# Fitting a nanobody to the AbiEii toxin

A surface that mixes acidic loops, arginines and exposed aromatic rings poses a chemical problem: a binder must cover the nonpolar patches without stranding charged groups away from water. Here that surface belongs to the nucleotidyl transferase AbiEii toxin, from a type IV toxin-antitoxin system of an unclassified Curtobacterium.

Target sequence: MQRRVASIALAATDDSGFALAGSGAIREHGFTARPTADVDLFTDRRDAGGFERALGDVIAQLASEGFVVAVARRFELFARLRVTLDGEVVEVDLGVDWRARQPVVLALGPVLDEYDAVSNKVAALFSRAEARDYLDVDAIRRSGRFSDAELLDGAAEHDDGFDRQLFAEALRQVRRIGSRRVREYGVTPAELAGVERRLTDWADEIEAAIGAEH

Starting nanobody: QVQLVESGGGSVQAGGSLRLSCAASGKISDDWIFGWFRQAPGKEREGVAALRLPFGYTYYADSVKGRFTVSLDNAKNTVYLQMNSLKPEDTALYYCAAREGYHPLFTAAYGWHYWGQGTQVTVSA

A model of the two together, with the target as the first chain:
Amino acid sequence: MQRRVASIALAATDDSGFALAGSGAIREHGFTARPTADVDLFTDRRDAGGFERALGDVIAQLASEGFVVAVARRFELFARLRVTLDGEVVEVDLGVDWRARQPVVLALGPVLDEYDAVSNKVAALFSRAEARDYLDVDAIRRSGRFSDAELLDGAAEHDDGFDRQLFAEALRQVRRIGSRRVREYGVTPAELAGVERRLTDWADEIEAAIGAEH
Amino acid sequence: QVQLVESGGGSVQAGGSLRLSCAASGKISDDWIFGWFRQAPGKEREGVAALRLPFGYTYYADSVKGRFTVSLDNAKNTVYLQMNSLKPEDTALYYCAAREGYHPLFTAAYGWHYWGQGTQVTVSA
Repeated sequence: MQRRVASIALAATDDSGFALAGSGAIREHGFTARPTADVDLFTDRRDAGGFERALGDVIAQLASEGFVVAVARRFELFARLRVTLDGEVVEVDLGVDWRARQPVVLALGPVLDEYDAVSNKVAALFSRAEARDYLDVDAIRRSGRFSDAELLDGAAEHDDGFDRQLFAEALRQVRRIGSRRVREYGVTPAELAGVERRLTDWADEIEAAIGAEH
Repeated sequence: QVQLVESGGGSVQAGGSLRLSCAASGKISDDWIFGWFRQAPGKEREGVAALRLPFGYTYYADSVKGRFTVSLDNAKNTVYLQMNSLKPEDTALYYCAAREGYHPLFTAAYGWHYWGQGTQVTVSA
């Protein structure tokens, strides 16, 4: 259901510069396969009139496809929708965010370039440290598609407050994630222990690198 | 649904201190970000400081780093900006802002969900 809702919403916002972001973008680039019930659509255009029209088009198109759409949050240049069909719920966020590169067109439509999507995920781990952020960042690192230096540099470009020492501290918080918190993603206790080891080792490497800089 | 009300602005001589307050009415959760912005006459609004929950990370523009401190009193739902060693260049209308959830560019004036009315700070030479 999530990918169907994303496809409809992207088609409805075709001329407004929206691209799939967040966990959906990470999945569409092939870094992860875990389920998500979130659709994050972001544009770099700050035009409030254009945003309002795009929001209206998404709501109208989803409703025409048989979804029940409720506006859960509405601010200038941001909306959160709850989209329901047959008892399944998808949360759709529409918003404005900065991007370094142009979106790429994948199967669902415009998706953030992998550099932007990956950098945002690393920054999200830094700032909010949710269980899925650890899983996603670990998967991104294991893909070998980005070096550790590229991940740190990208996060710093995408978050004004990024700090390597604080990021290393945030990585160590992976130890506080219980296996219950990741069971819904199909992660076993042994897999979580692997994530914990790899991210803790990375935190050690970052701190060692900071200590060596003079 | 949430309203932000700034107070504590006023006039001081260079080298003086002021503390701005931003009282939030309504429900605040542990994933909010608070920001302080300022706008001098003829200039664009610029980010000054931010506080990001849940970890309480603080961020400062280079021009105020070491002189200003942002803090949150959860019991009072109030964000403060302590401004020390004030300079004439700090003269501006100061705004409190807040956002539900993550915002990566705390210095950007877009992407904030709530804004206060502003409070004037004037620093005499």

All structures and binding effects here come from computation rather than experiment. Residues are numbered sequentially along each chain, not by an antibody scheme. Mutations are always in the binder, whose binding loops are CDR1, CDR2 and CDR3.

## Aromatic contacts in CDR3 and CDR2

Y114R replaces a CDR3 tyrosine that rests against target F75. Predicted binding is much weaker than for the starting design, and no reliable pose emerges. Arginine probably substitutes poorly for contact between two rings.

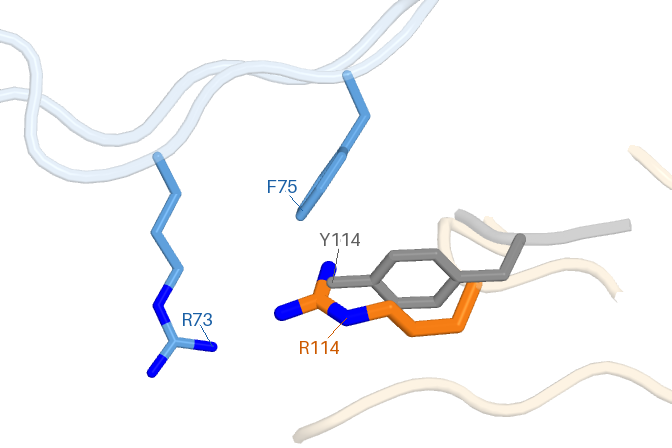
Y114R beside target R73 and F75, with the old side chain gray, the new one orange and target residues blue. Only one of the repeated predictions is pictured each time, with dashes for its possible hydrogen bonds; the discussion ignores those that don't recur across predictions.

In CDR2, Y57E changes a tyrosine that touches target F126 and L166 and hydrogen-bonds to the F126 backbone. The variant ranks far lower and cannot be placed confidently. Burying a carboxylate against these nonpolar residues is likely costly.

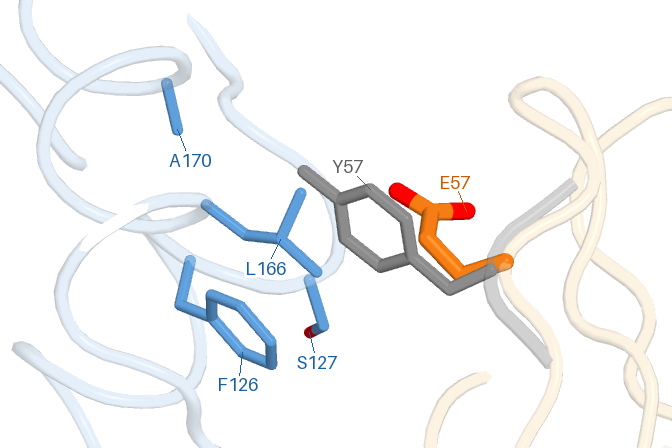
Y57E, overlaid on the earlier pose, near target F126 and L166.

Y57D puts a shorter acid in place of the same tyrosine. It is predicted to be severely damaging, again without a dependable pose. Both acids fare badly, suggesting that this patch prefers a nonpolar partner.

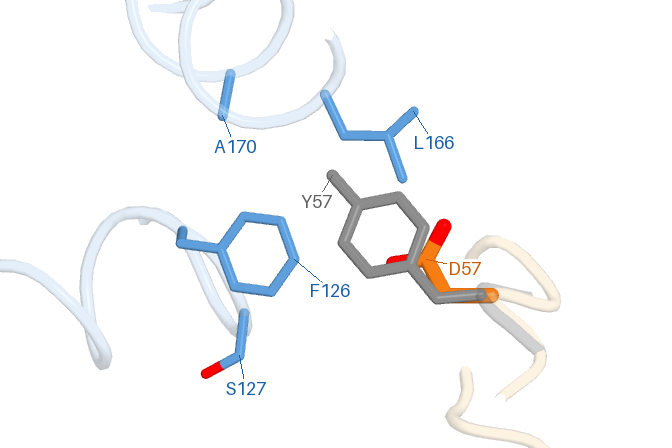
Y57D, overlaid on the earlier pose, near target F126 and L166.

## CDR3 and the target's charged residues

F106H alters a residue that lies against target D160 and hydrogen-bonds to it through the backbone. The mutation is predicted to be tolerated, ranking about level, and is not kept. Histidine touches target W98 instead, and gains and losses elsewhere may cancel.

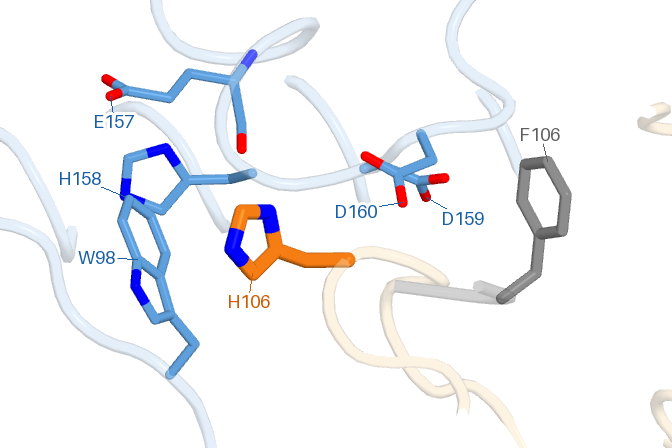
F106H near target W98 and D160, with the old binder overlaid on the new pose.

P104R and Y110D come together. The proline touches target D159 and shares a backbone hydrogen bond with D160, while the tyrosine contacts target R46 and V96. This is a poorer predicted binder. R104 reaches target W98 and D110 forms a salt bridge with target R46, apparently too little to repay the lost contacts.

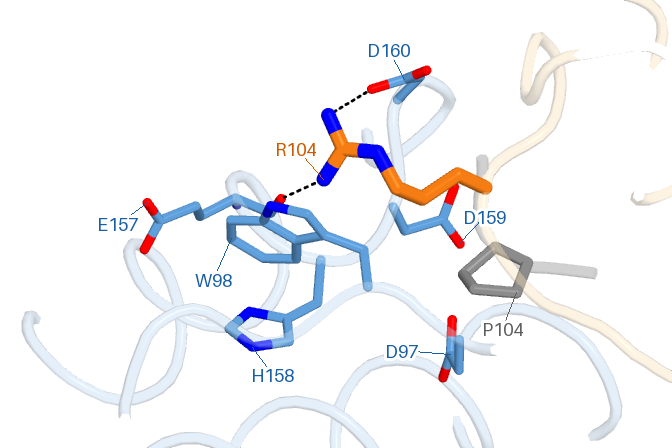
P104R among target W98, D159 and D160.

The next variant combines P54A, T107K and Y114K, where the old residues respectively graze target S127, hydrogen-bond to target D160 and touch target F75. It ranks lower, with an uncertain pose. Losing the hydrogen bond or the ring could be responsible.

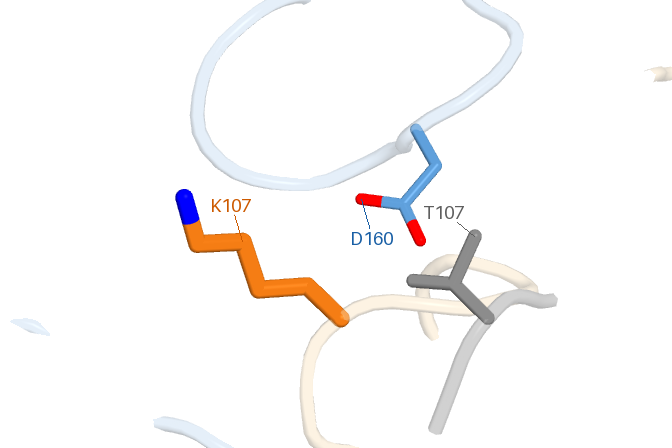
T107K, overlaid on the earlier pose, beside target D160.

E100Q neutralizes a glutamate that contacts target F75 and forms a salt bridge with target R73. Predicted binding is weaker, and the pose is unresolved. Because glutamine has nearly the same shape, the charge is probably what matters.

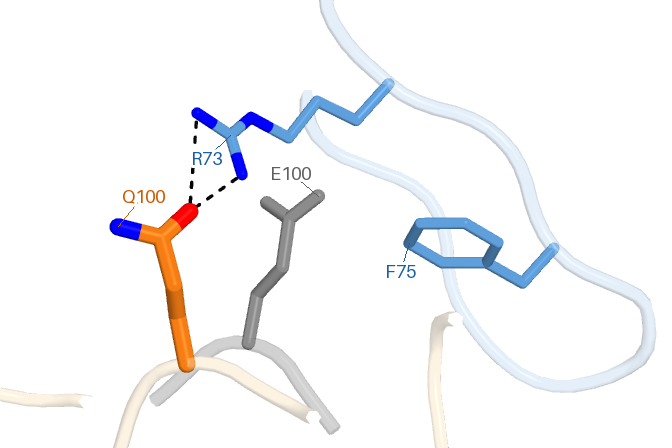
E100Q beside target R73 and F75.

P104G removes the proline ring next to target D159 and D160. The variant ranks higher and becomes the best design so far. Glycine makes a backbone hydrogen bond with target H158, binder E100 gains a salt bridge to target R80, and binder H103 bonds to target D97, although binder Y102 loses some contacts. A more flexible backbone may let CDR3 settle differently.

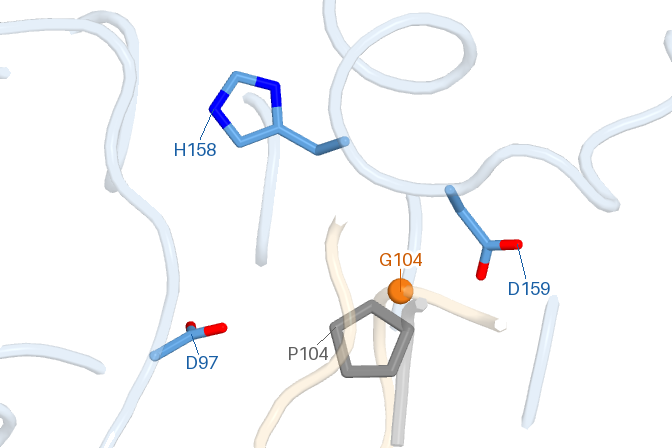
P104G near target D97, H158 and D159.

## The middle of the site and its flanks

On this background, P54E, G101D and Y102F are made together. Binder P54 brushes target S127 and R128, the glycine has no steady partner, and the tyrosine lies against target A124 and R128. The combination is predicted to be very damaging and yields no trustworthy pose. Two added acids may be unwelcome near the target's own, though no mutation is isolated.

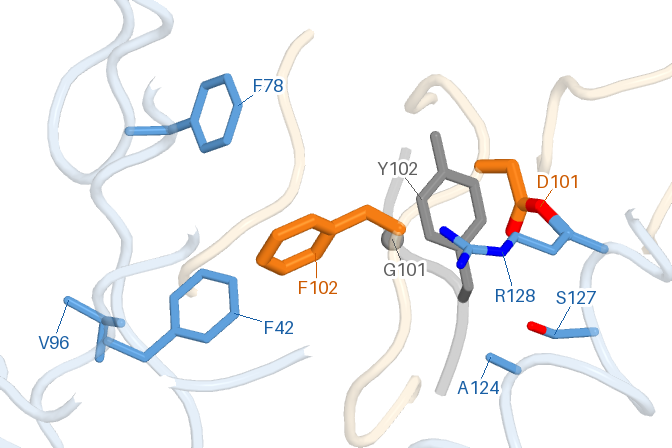
Y102F and G101D with target F42, A124, S127 and R128.

R52I replaces an arginine that touches target F126 and pairs with target D159, while Y110N replaces a ring that now only skims target V96. Predicted binding is far weaker, with no settled pose. Loss of the salt bridge is a plausible cause.

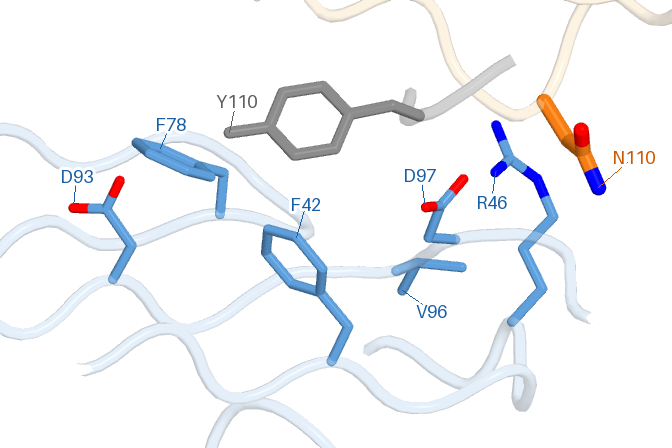
Y110N, overlaid on the earlier pose, near target R46 and V96.

L105E, T107N and Y110M change a leucine touching target D160, a threonine hydrogen-bonded to it, and the tyrosine near target V96. The variant ranks far lower, and its placement is unreliable. Repulsion between the new glutamate and target D160 may contribute.

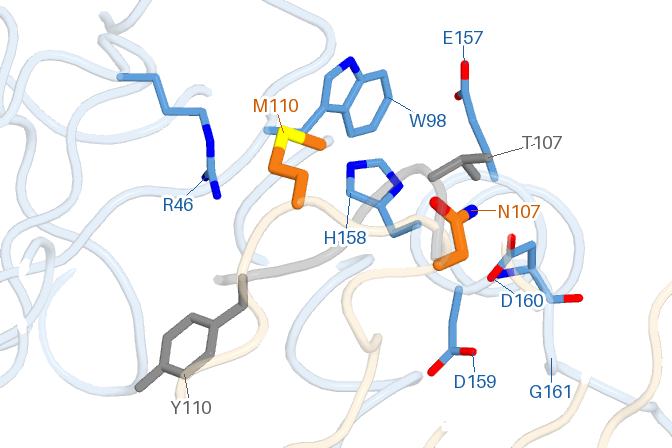
Y110M and T107N, overlaid on the earlier pose, with target R46 and D160.

Y102M alone exchanges the ring against target A124 and R128 for a flexible side chain. The result is a poorer predicted binder. Methionine only grazes target S127 and R128, and binder Y59 loses target G161. It seems to give up packing without supplying another interaction.

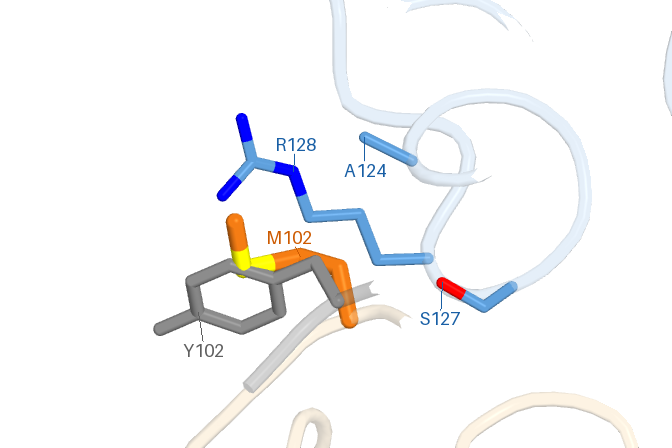
Y102M beside target A124, S127 and R128.

H103A trims a histidine that hydrogen-bonds to target D97 and N120 and touches A123. This is predicted to be damaging. Alanine retains only the contact with target A123, suggesting that the hydrogen bonds help.

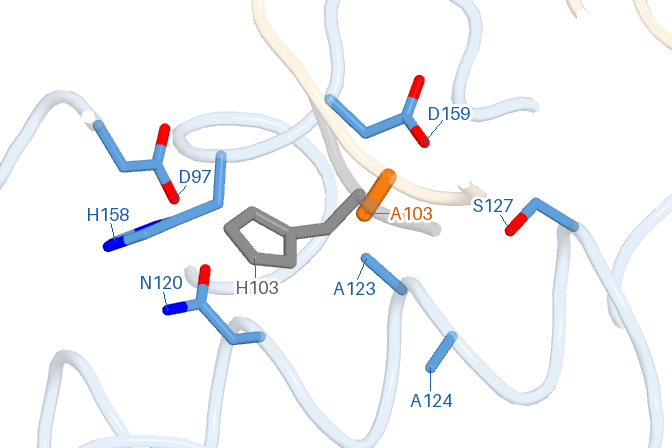
H103A among target D97, N120 and A123.

## The helical face and neighbouring loops

Y57F, L105S and G111K alter the tyrosine on target F126 and L166, the leucine on target D160, and a glycine with no lasting contact. Together they are predicted to be advantageous, and all join P104G in the best design so far. F57 extends its contacts to target E169 and A170, S105 hydrogen-bonds to target D160, and K111 forms a salt bridge with target D97. Each looks chemically suitable, but their contributions cannot be separated.

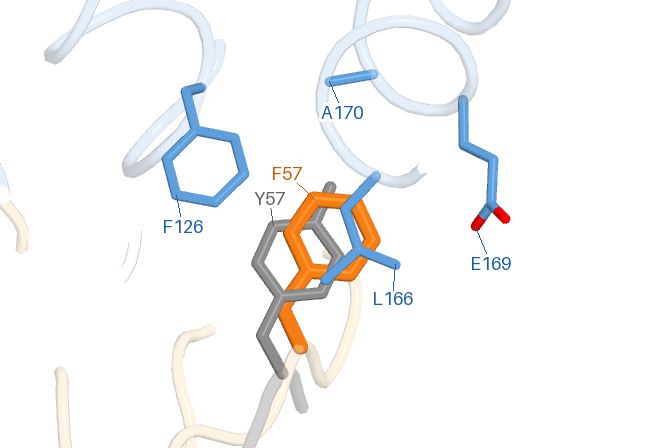
Y57F with target F126, L166, E169 and A170.

F106Y adds a hydroxyl to the ring beside target D160, and Y110F removes one from the ring on target R46, L77 and V96. Predicted binding is much weaker. Yet F110 keeps the same partners, and Y106 keeps its backbone bond while touching target G161. Binder R52 loses a hydrogen bond to target S127, but the contacts hardly explain so large a drop.

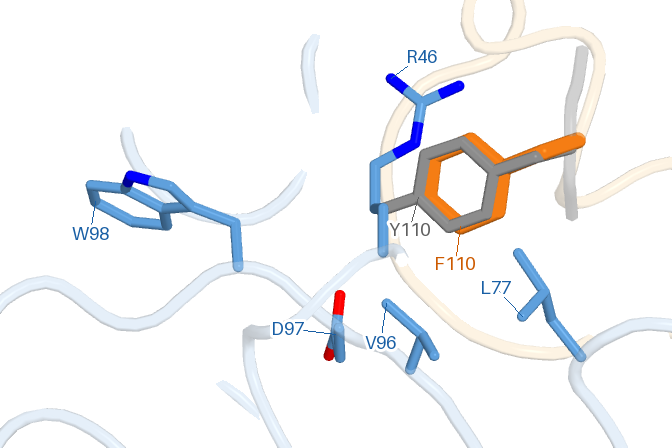
Y110F against target R46, L77 and V96.

F55R, Y59F and S105R replace the ring on target A129, A170 and Q173, the tyrosine on target G161, and the serine bonded to target D160. This variant ranks lower. F59 adds target D160, and R105 reaches target W98 and the E157 backbone, but R55 retains only target A170. Reduced packing on the helix may outweigh the gains.

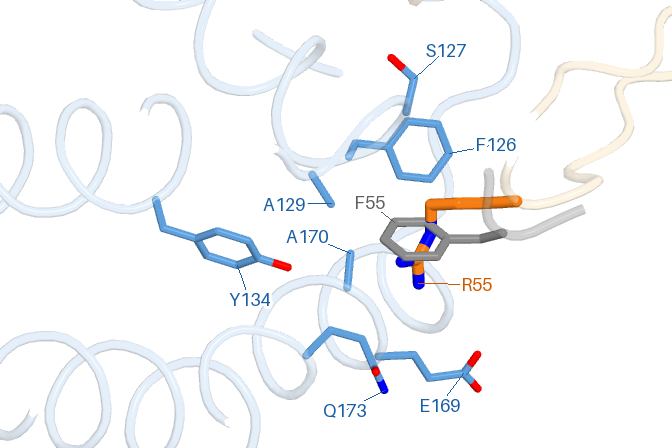
F55R near target A129, A170 and Q173.

P54I and Y102Q change a proline now resting on target R128 and a tyrosine now in only faint contact with target S127. Predicted binding is stronger, and both mutations are kept. I54 stays against target R128, while the Q102 backbone hydrogen-bonds to target S127 and binder G104 regains its bond to target H158. The benefit may lie in how the loops sit, and neither mutation can claim it alone.

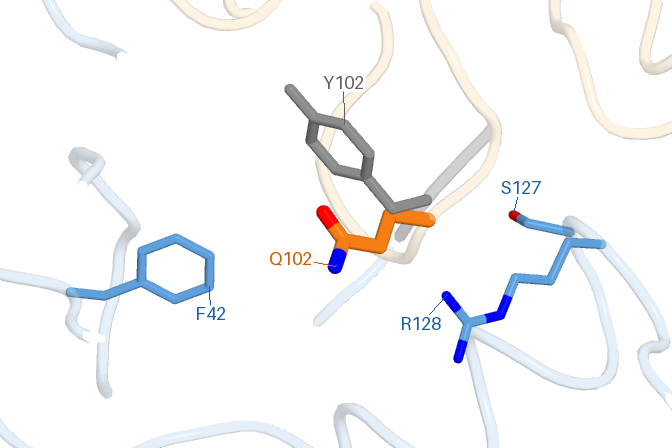
Y102Q with target F42, S127 and R128.

F55Y, S105D and K111D alter the ring on target A129, A170 and Q173 and the partners of target D160 and D97. The variant is a far poorer predicted binder, lacking a credible pose. Each new aspartate would probably face a target aspartate, turning attraction into repulsion.

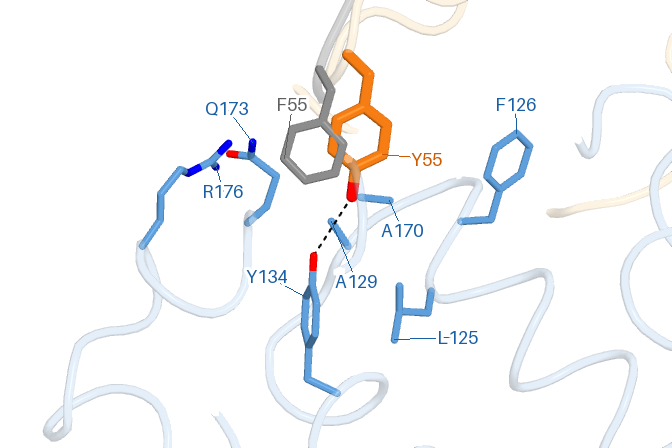
F55Y near target A129, A170 and Q173.

## The whole interface

The best design overall carries P54I, Y57F, Y102Q, P104G, L105S and G111K. It ranks far higher than the start, and its predicted interface is confident.

Final sequence: QVQLVESGGGSVQAGGSLRLSCAASGKISDDWIFGWFRQAPGKEREGVAALRLIFGFTYYADSVKGRFTVSLDNAKNTVYLQMNSLKPEDTALYYCAAREGQHGSFTAAYKWHYWGQGTQVTVSA

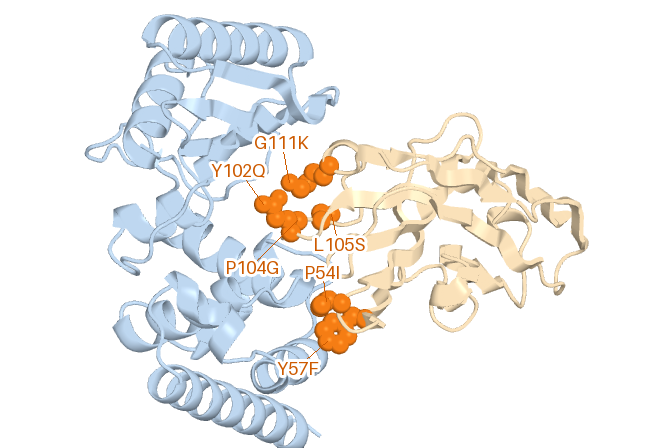
The final complex, with the target pale blue, the binder pale orange and side chains that differ from the start as orange spheres.

The predictions favor aromatic rings at binder positions 55 and 57 against the patch around target F126 and A170, and at 114 against target F75. They favor complementary charges, with binder R52 facing target D159, binder E100 facing target R73 and R80, and binder K111 facing target D97. Within CDR3, they prefer a hydrogen-bonding histidine at 103, glycine at 104 and a small neutral donor at 105. Support for positions 52, 55, 105 and 111, as for I54 and Q102, comes only from combined mutations.

The same predictions argue against acids at binder position 57 or opposite target D97 and D160, against neutralizing binder E100, and against replacing binder Y114 with a basic residue. They also favor leaving binder F106 and Y110 as they are over exchanging their ring types, however conservative that looks.